# Fitting a nanobody to the UPF0235 protein DC058_20245

How do you cover greasy side chains when charged ones sit all around them? That is the problem posed by this site on our target, the UPF0235 protein DC058_20245 from Planctomycetia. Its helices, short strand and loops mix leucines with arginine, lysine and aspartate. Shielding a leucine from water usually pays, but burying a charge without a partner is costly.

Target sequence: MSLSKQDVSAAVSAHADGAVVRFHVQPGARRTALLGLHGERIRAAVAEPPEKGRATDAVLRLLADSLKRPVSAITLLRGQSSRQKDLLVSGVTVSEVVTQLHRLLDCR

Starting nanobody (VHH): EVQVVESGGGLVQPGGSLRLSCAASGFSSGSRIAFMGWYRQAPGNQHERVAIIFHDGDKNYPDSVKGRFTISRDNAKNTGYLQMNSLKSEDTAVYYCATILIDSSGILTLYWGQGTQVTVSS

Co-folded model of the target and the binder:
Amino acid sequence: MSLSKQDVSAAVSAHADGAVVRFHVQPGARRTALLGLHGERIRAAVAEPPEKGRATDAVLRLLADSLKRPVSAITLLRGQSSRQKDLLVSGVTVSEVVTQLHRLLDCR
Amino acid sequence: EVQVVESGGGLVQPGGSLRLSCAASGFSSGSRIAFMGWYRQAPGNQHERVAIIFHDGDKNYPDSVKGRFTISRDNAKNTGYLQMNSLKSEDTAVYYCATILIDSSGILTLYWGQGTQVTVSS
């Protein structure tokens, strides 16, 4: 199931310092993939990058690259030991995040 | 099966140039390249984003390479390129291509190449 602009919008909320993107993360995957919406969360299967890293780092990098921001602009707000991850992106609005993530999906 | 293969690495003197290629193949009818990026890793460091390009041609570079490196893509050949000019010793690293494909079901999958070594040494 593809990620539409509406789907992305459902997983993004405002925060005083920026915007929060919500994921449901399945670690240990062979490849990192965005699998659609699961509740109010983007489902992500995550694998480690070519060099060793944590599954959360793979999601952070994907999000950062999609938003054209450094990884340091993204922090884990909730879910350190949970598959449900809330990631704060500093200095952005909900609209900016939705637009940039949907750009990736608009390749159709 | 999907493959992403880098080429064009090598040994070059400071001030020189290299052109890296990233070829994506083996994907199903209806799949498209949504995103292509180049990343590099020197020993002991984490991956550093070097250049990214979206399907609409929008590009991004960190300050460390801006003005020296140019990313491009040829959608007909499913190939991306990184033109690296004015190379410096600090550019020495393994360079990886990351490609995001979107399939006909709308699933986005990230594929990494195996890496190509770039060494800048006098």
């Amino acid at each position: 199931m593809s990620l539409s602009k509406q789907d992305v919008s459902a997983a993004v909320s405002a925060h005083a310092d920026g915007a929060v993107v919500r994921f449901h993360v399945q670690p240990g995957a062979r490849r990192t993939a965005l699998l659609g919406l699961h509740g109010e969360r983007i489902r992500a299967a995550v694998a480690e990058p070519p060099e060793k890293g944590r599954a959360t780092d793979a999601v952070l990098r994907l999000l950062a690259d999609s938003l054209k921001r450094p990884v340091s602009a993204i922090t884990l707000l909730r879910g350190q030991s949970s598959r449900q991850k809330d990631l704060l992106v500093s200095g952005v609005t909900v609209s900016e995040v939705v637009t940039q993530l949907h750009r990736l999906l608009d390749c159709r | 099966e999907v493959q992403v293969v880098e080429s064009g690495g090598g040994l070059v003197q400071p001030g020189g140039s290299l052109r890296l290629s990233c070829a994506a193949s083996g994907f199903s009818s209806g799949s498209r390249i949504a995103f292509m990026g180049w990343y590099r890793q020197a020993p002991g460091n984490q991956h550093e984003r070097v250049a990214i390009i979206f399907h609409d041609g929008d590009k991004n570079y960190p300050d460390s390479v801006k003005g020296r490196f140019t990313i491009s893509r040829d959608n007909a050949k499913n190939t991306g390129y990184l033109q690296m000019n004015s190379l410096k010793s600090e550019d020495t690293a393994v360079y990886y291509c990351a490609t995001i494909l979107i399939d006909s079901s709308g699933i986005l999958t990230l594929y990494w190449g195996q890496g190509t070594q770039v060494t800048v040494s006098s």

Numbering runs sequentially along each chain, without an antibody scheme. Every structure and binding outcome here is computed, and none is measured. Each round makes one mutation in the 122-residue binder and compares the variant with the running best, initially the starting design.

## R32→G

The starting design has no reliable placement on the target, so we cannot name partners for R32 in CDR1, the first binding loop. Is the R32→G variant, stripped of that long positive side chain, predicted to bind better? No, it is predicted to be worse. Its placement is uncertain too, so no contact explains the loss.

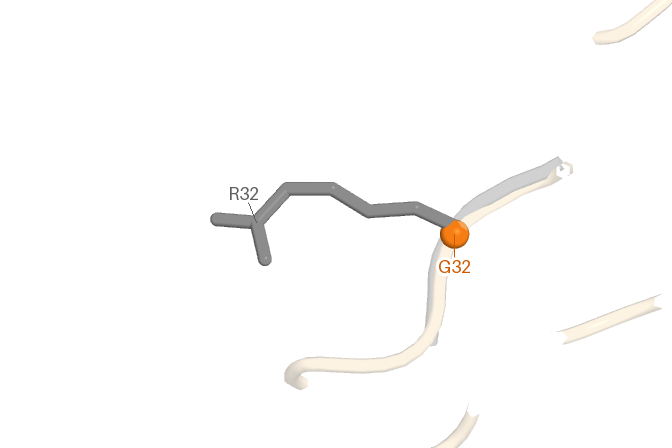
R32→G, with the old binder laid onto the new pose: the old side chain is gray and the new one orange, while target residues, blue in close-ups, are too distant to appear. These views use one predicted model apiece and draw its polar contacts as dashes; the text counts only contacts that most of the models share.

## F54→Y

F54, in CDR2, likewise has no assignable partner. With F54→Y adding a hydroxyl to its ring, is binding tightened or loosened? Loosened, by the look of the prediction. A hydroxyl is costly to bury unpaired, but without a settled pose that is only a guess.

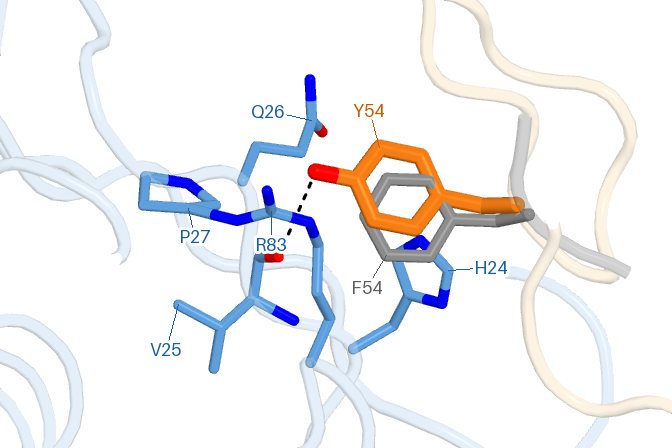
F54→Y, with the old binder laid onto the new pose, near target H24, V25, Q26, P27 and R83.

## T109→Y

T109 is a small polar residue in CDR3, its contacts unknown. How does T109→Y change affinity? It probably lowers it, according to the calculation. The large ring offers more surface, yet the binder still finds no definite position.

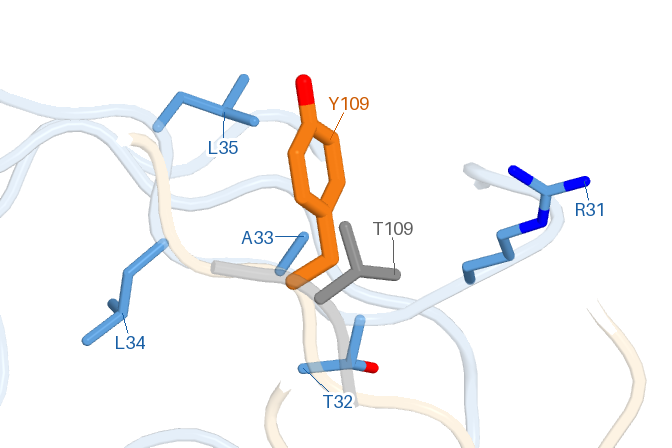
T109→Y beside target R31, T32, A33, L34 and L35.

## I107→H

What does I107→H do to binding, trading a greasy CDR3 side chain with no established partner for a polar ring? It is predicted to weaken binding. The complex remains too uncertain to tell us why.

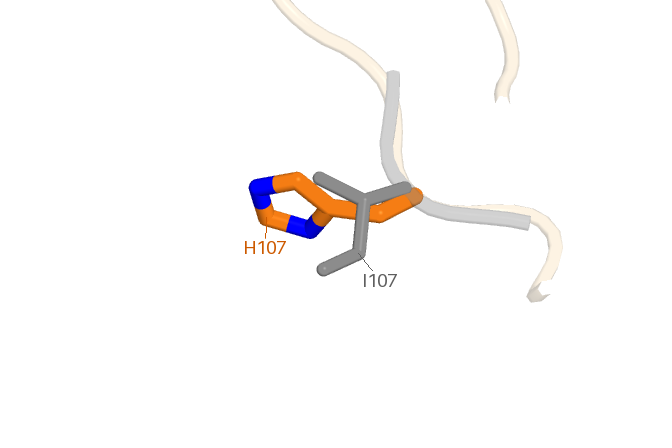
I107→H, with the old binder overlaid on the new pose and no target residue close enough to draw.

## I52→M

Back in CDR2, I52 is branched and fairly rigid, with unresolved contacts. Is the I52→M version a better binder than the running best? No, it is computed to be poorer. Methionine may cost more to hold still, though we have no dependable pose to check that against.

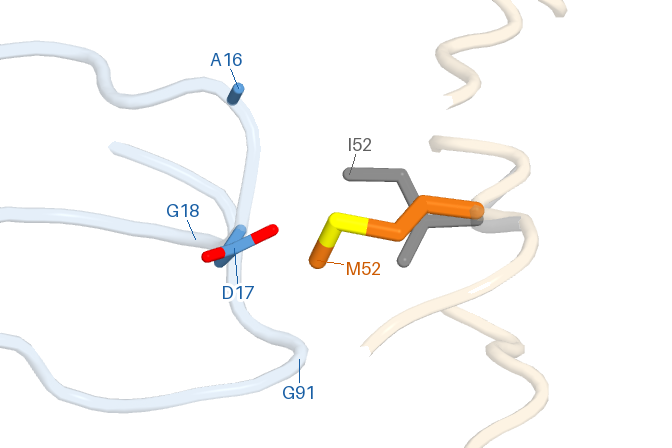
I52→M, with the old binder overlaid on the new pose, near target A16, D17, G18 and G91.

## T109→L

Return to T109, still without known partners. Is the T109→L variant, with a purely hydrocarbon side chain, predicted to be the better binder? No, it is predicted to be worse, and its placement stays doubtful. Two larger replacements now trail threonine, suggesting that its size or branching matters.

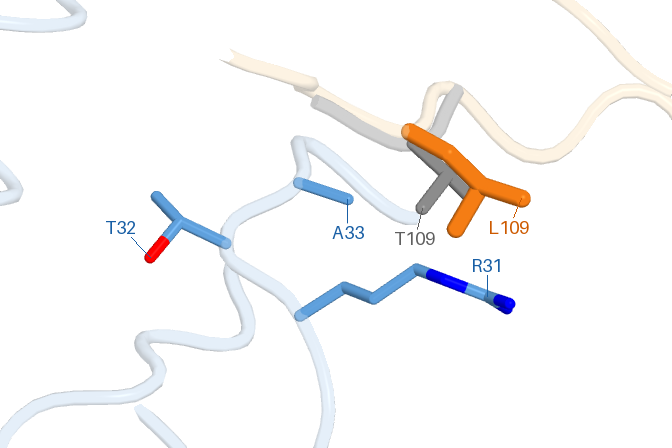
T109→L beside target R31, T32 and A33.

## G106→Q

We cannot place G106 of CDR3 against the target. With G106→Q giving it a polar side chain, is binding tightened or loosened? Loosened, the prediction says, again with no clear pose. Glycine permits turns that other residues resist, and this loop may need one.

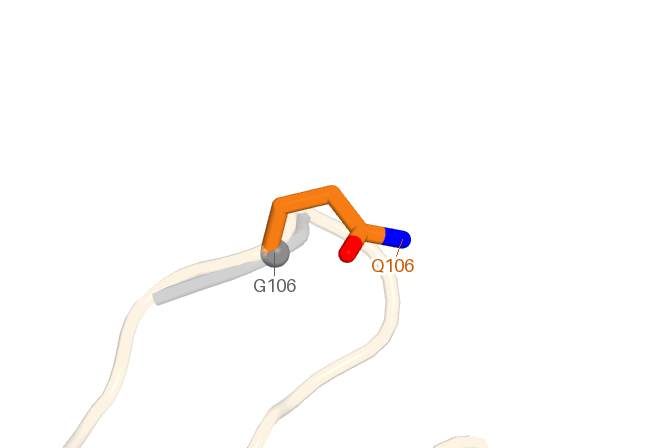
G106→Q, with the old binder laid onto the new pose and no target residue within drawing range.

## F35→I

F35 supplies an aromatic ring in CDR1, its partners undetermined. How does F35→I change affinity? The expected affinity falls. No trustworthy contacts emerge, but since isoleucine is also greasy, hydrophobicity alone seems insufficient here.

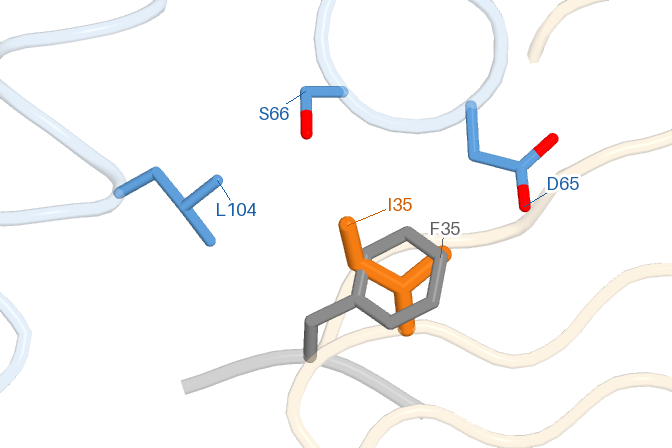
F35→I beside target D65, S66 and L104.

## F35→Y

Now keep that same unplaced ring and add a hydroxyl. What does F35→Y do to binding? It weakens predicted binding, and the pose stays unsettled. Taken together, the two replacements suggest a preference for a side chain that is both flat and nonpolar.

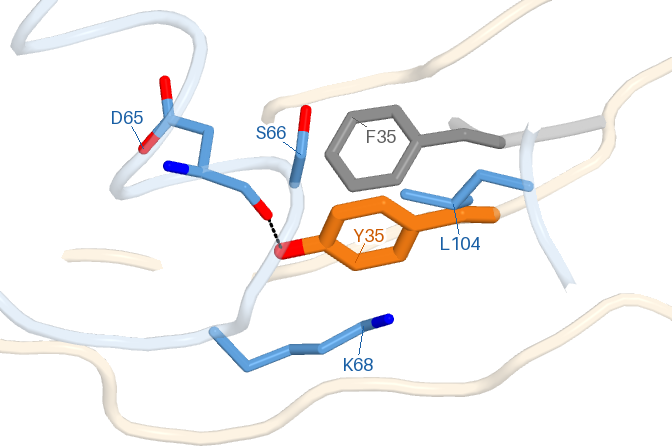
F35→Y beside target D65, S66, K68 and L104.

## L110→A

L110 lies late in CDR3, with no contacts we can trust. Does the L110→A version, trimmed to a methyl group, beat the running best? No, it is modelled as a poorer binder. Lost hydrophobic surface is a plausible cause, although no firm structure confirms it.

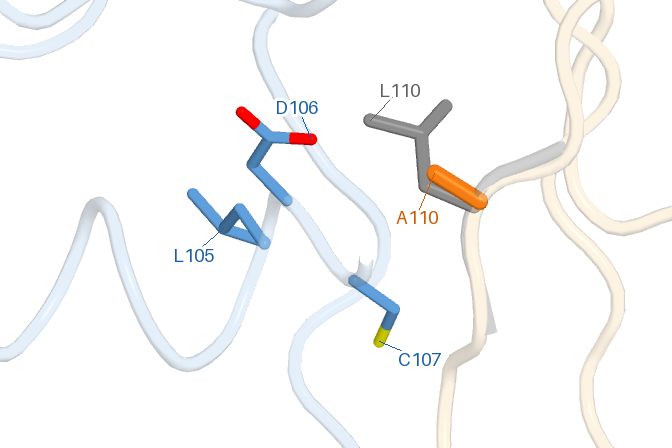
L110→A, with the old binder superposed on the new pose, near target L105, D106 and C107.

## L108→Y

The partners of L108, also in CDR3, are equally unclear. Is the L108→Y variant, with its broader and more polar side chain, predicted to bind better? No, it is predicted to be worse. Its uncertain placement leaves the reason open.

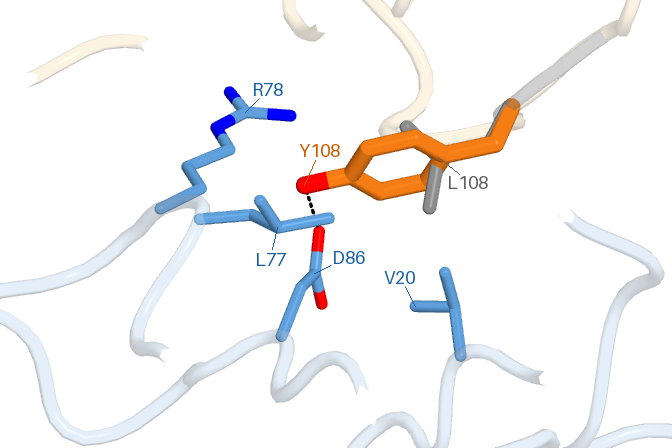
L108→Y, with the old binder superposed on the new pose, near target V20, L77, R78 and D86.

## R32→Y

The running best is still the starting design, so R32 has no defined contacts. With R32→Y removing the charge but keeping bulk, is binding tightened or loosened? Loosened, as computed, and without a credible pose. Both glycine and tyrosine trail arginine, so its charge or flexible reach may contribute.

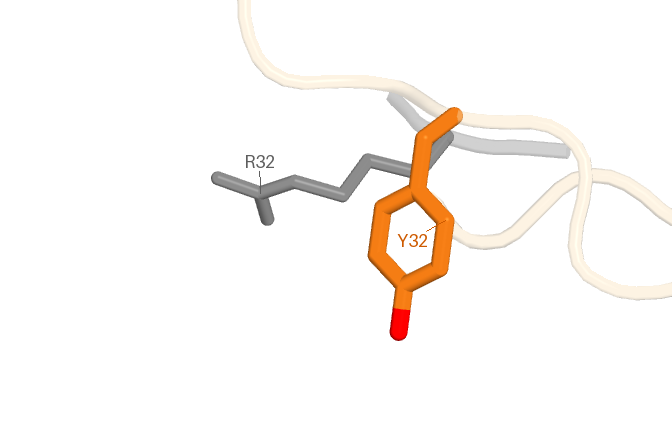
R32→Y, with the old binder laid onto the new pose and no target residue near enough to show.

## L110→W

Take L110 again, its contacts still unknown, and give it a double ring. How does L110→W change affinity? It raises predicted affinity greatly, and this variant becomes the running best.

We now have a pose to read. Binder W110 makes a backbone-to-backbone hydrogen bond with target T32 and rests against target T32, L34 and L62. That hydrogen bond needs no particular side chain, so the likely benefit is the ring's reach from the target's strand to a helical leucine. In this background, alanine, leucine and tryptophan rank in order of increasing size, as though the interface needs more nonpolar filling.

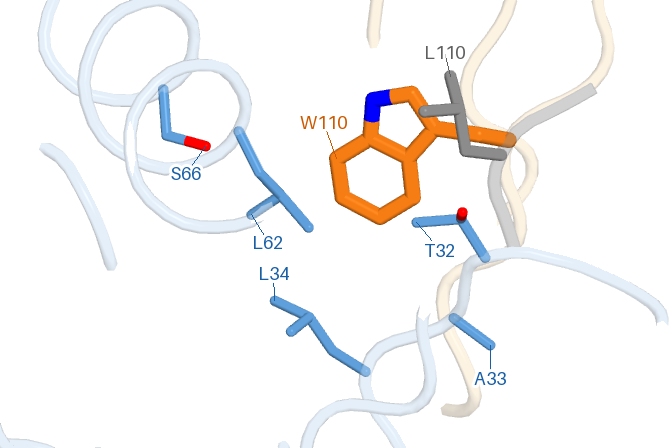
L110→W among target T32, A33, L34, L62 and S66.

## H55→S

In the running best, H55 of CDR2 hydrogen-bonds to the backbone of target R103 and D106 and lies against target C107. What does H55→S do to binding? It weakens predicted binding sharply, so histidine stays.

The variant no longer has a reliable placement. Serine can form hydrogen bonds, but it is probably too short to reach the same backbone groups, and it has no ring to cover the cysteine.

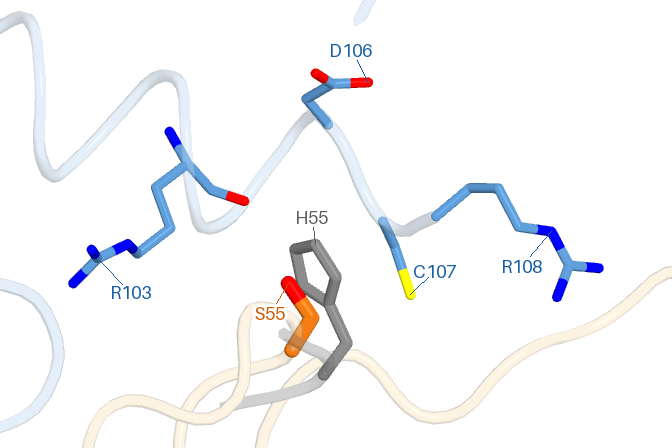
H55→S, with the variant laid onto the earlier pose, beside target R103, D106, C107 and R108.

## A34→G

A34 of CDR1 also touches target C107. Is the A34→G version, just one methyl group lighter, a better binder than the running best? No, it is predicted to be far poorer, and alanine is kept.

Once more the pose becomes uncertain. Glycine removes a small packing surface and frees the backbone, and either effect could unsettle CDR1.

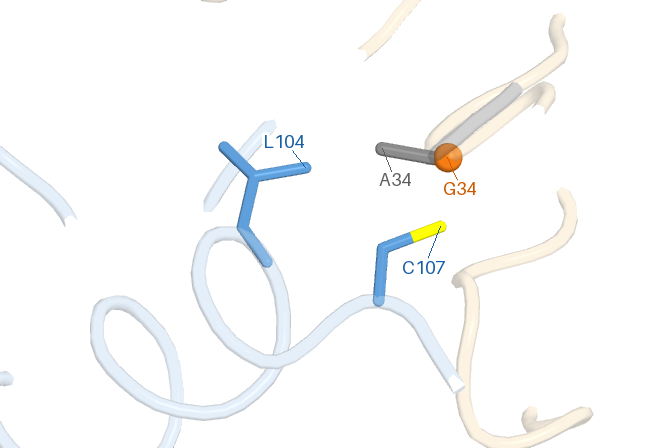
A34→G, with the variant laid onto the earlier pose, beside target L104 and C107.

## I100→L

I100, in CDR3, makes no consistent contact with the target. Is the I100→L variant, with the same atoms branched differently, predicted to be the better binder? Yes, it is predicted to be better, and it becomes the running best, carrying W110 along.

Binder L100 meets target L62 and L104. Elsewhere, binder F35 gains contact with those same leucines, and binder I52 shifts from target K68 to D65. Binder A34 loses target C107, while framework R49 loses its hydrogen bond to the backbone of target A64. Moving the branch outward apparently lets the binder settle more snugly on the helical leucines, outweighing those losses.

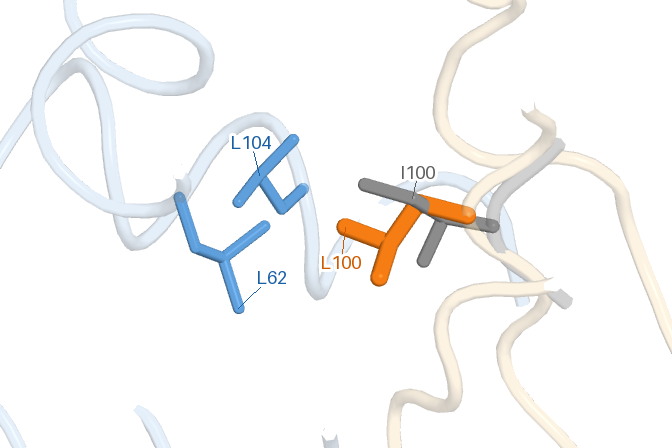
I100→L beside target L62 and L104.

## L100→W

Binder L100 now sits against target L62 and L104. With L100→W offering them a larger surface, is binding tightened or loosened? Greatly loosened, by the look of the prediction, so leucine stays.

No dependable pose survives. Tryptophan probably overfills a space that leucine fits and isoleucine fails to engage steadily.

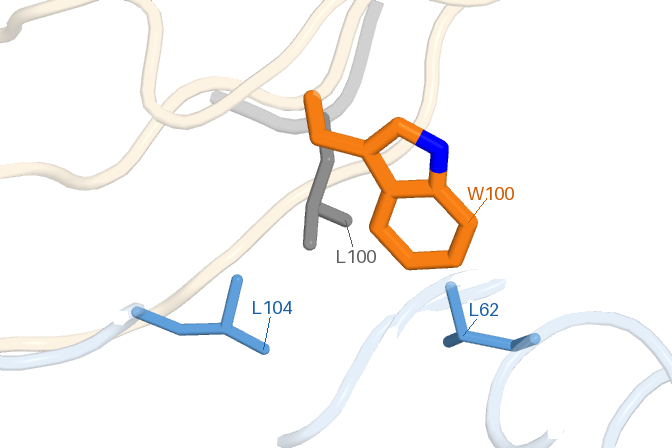
L100→W, with the variant laid onto the earlier pose, beside target L62 and L104.

## W110→L

Binder W110 still makes its backbone hydrogen bond to target T32, and now leans on target T32, R61 and L62. How does W110→L change affinity? It raises the predicted affinity, and the mutation is carried forward.

Binder L110 keeps the hydrogen bond but none of that packing, and binder F35 loses contact with target L104. The contacts alone therefore do not explain the gain. Perhaps tryptophan compensates for poor packing when position 100 is isoleucine, but becomes excess bulk once L100 engages the helices.

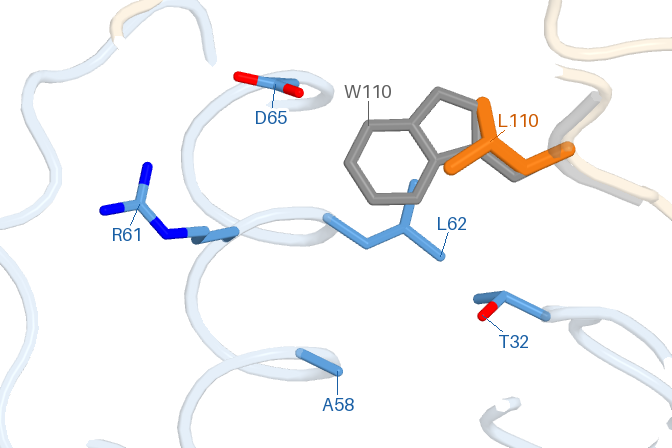
W110→L among target T32, A58, R61, L62 and D65.

## What this target wants from a binder

The best design overall: EVQVVESGGGLVQPGGSLRLSCAASGFSSGSRIAFMGWYRQAPGNQHERVAIIFHDGDKNYPDSVKGRFTISRDNAKNTGYLQMNSLKSEDTAVYYCATLLIDSSGILTLYWGQGTQVTVSS

Because position 110 returns to leucine, this design differs from the start only by I100→L. That single change gives far better predicted binding and a confidently modelled interface.

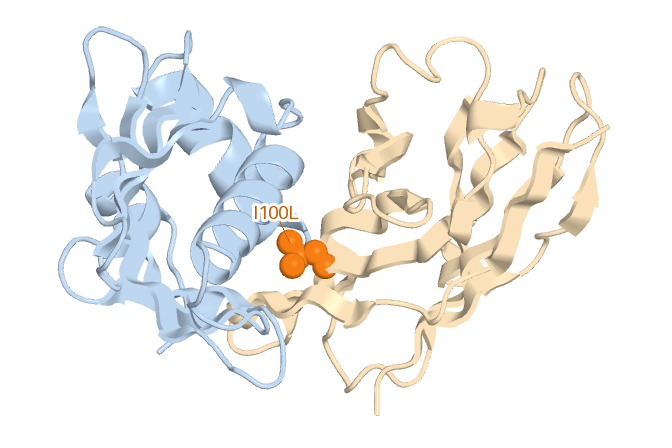
The final complex, with the target pale blue, the binder pale orange and the I100→L side chain as orange spheres.

So what do the predictions favor? First comes a well-fitted nonpolar center. Binder L100, A34 and L108 gather on target L104, while binder F35 covers target L62 and D65. The preferred side chains are leucine at 100 and 108, alanine at 34 and phenylalanine at 35. Nearby, binder I52 touches target D65, and binder F54 spans target S66, K68 and L104.

Second come hydrogen bonds to the target's backbone. Binder L108 and L110 pair through their own backbones with target L34 and T32, respectively. Binder H55 bonds to the backbone of target R103 while covering target C107, a job that seems to need a polar ring.

Third, the surrounding charges get partners. Target D65 takes a salt bridge from framework R49 and a hydrogen bond from framework Y39. Binder D56 and D58 pair with target R103, and D58 also pairs with target K68. No round tests these binder residues, so their value is inferred from the modelled structure alone.

The predictions most strongly disfavor shrinking binder A34 to glycine or H55 to serine, and placing tryptophan at 100. They also favor keeping binder R32, G106, I107 and T109, although those comparisons, like the ones at 35, 52, 54 and 108, come from designs with no settled pose. Finally, they favor judging positions 100 and 110 together: tryptophan at 110 helps alongside isoleucine at 100, but the best predicted combination is leucine at both.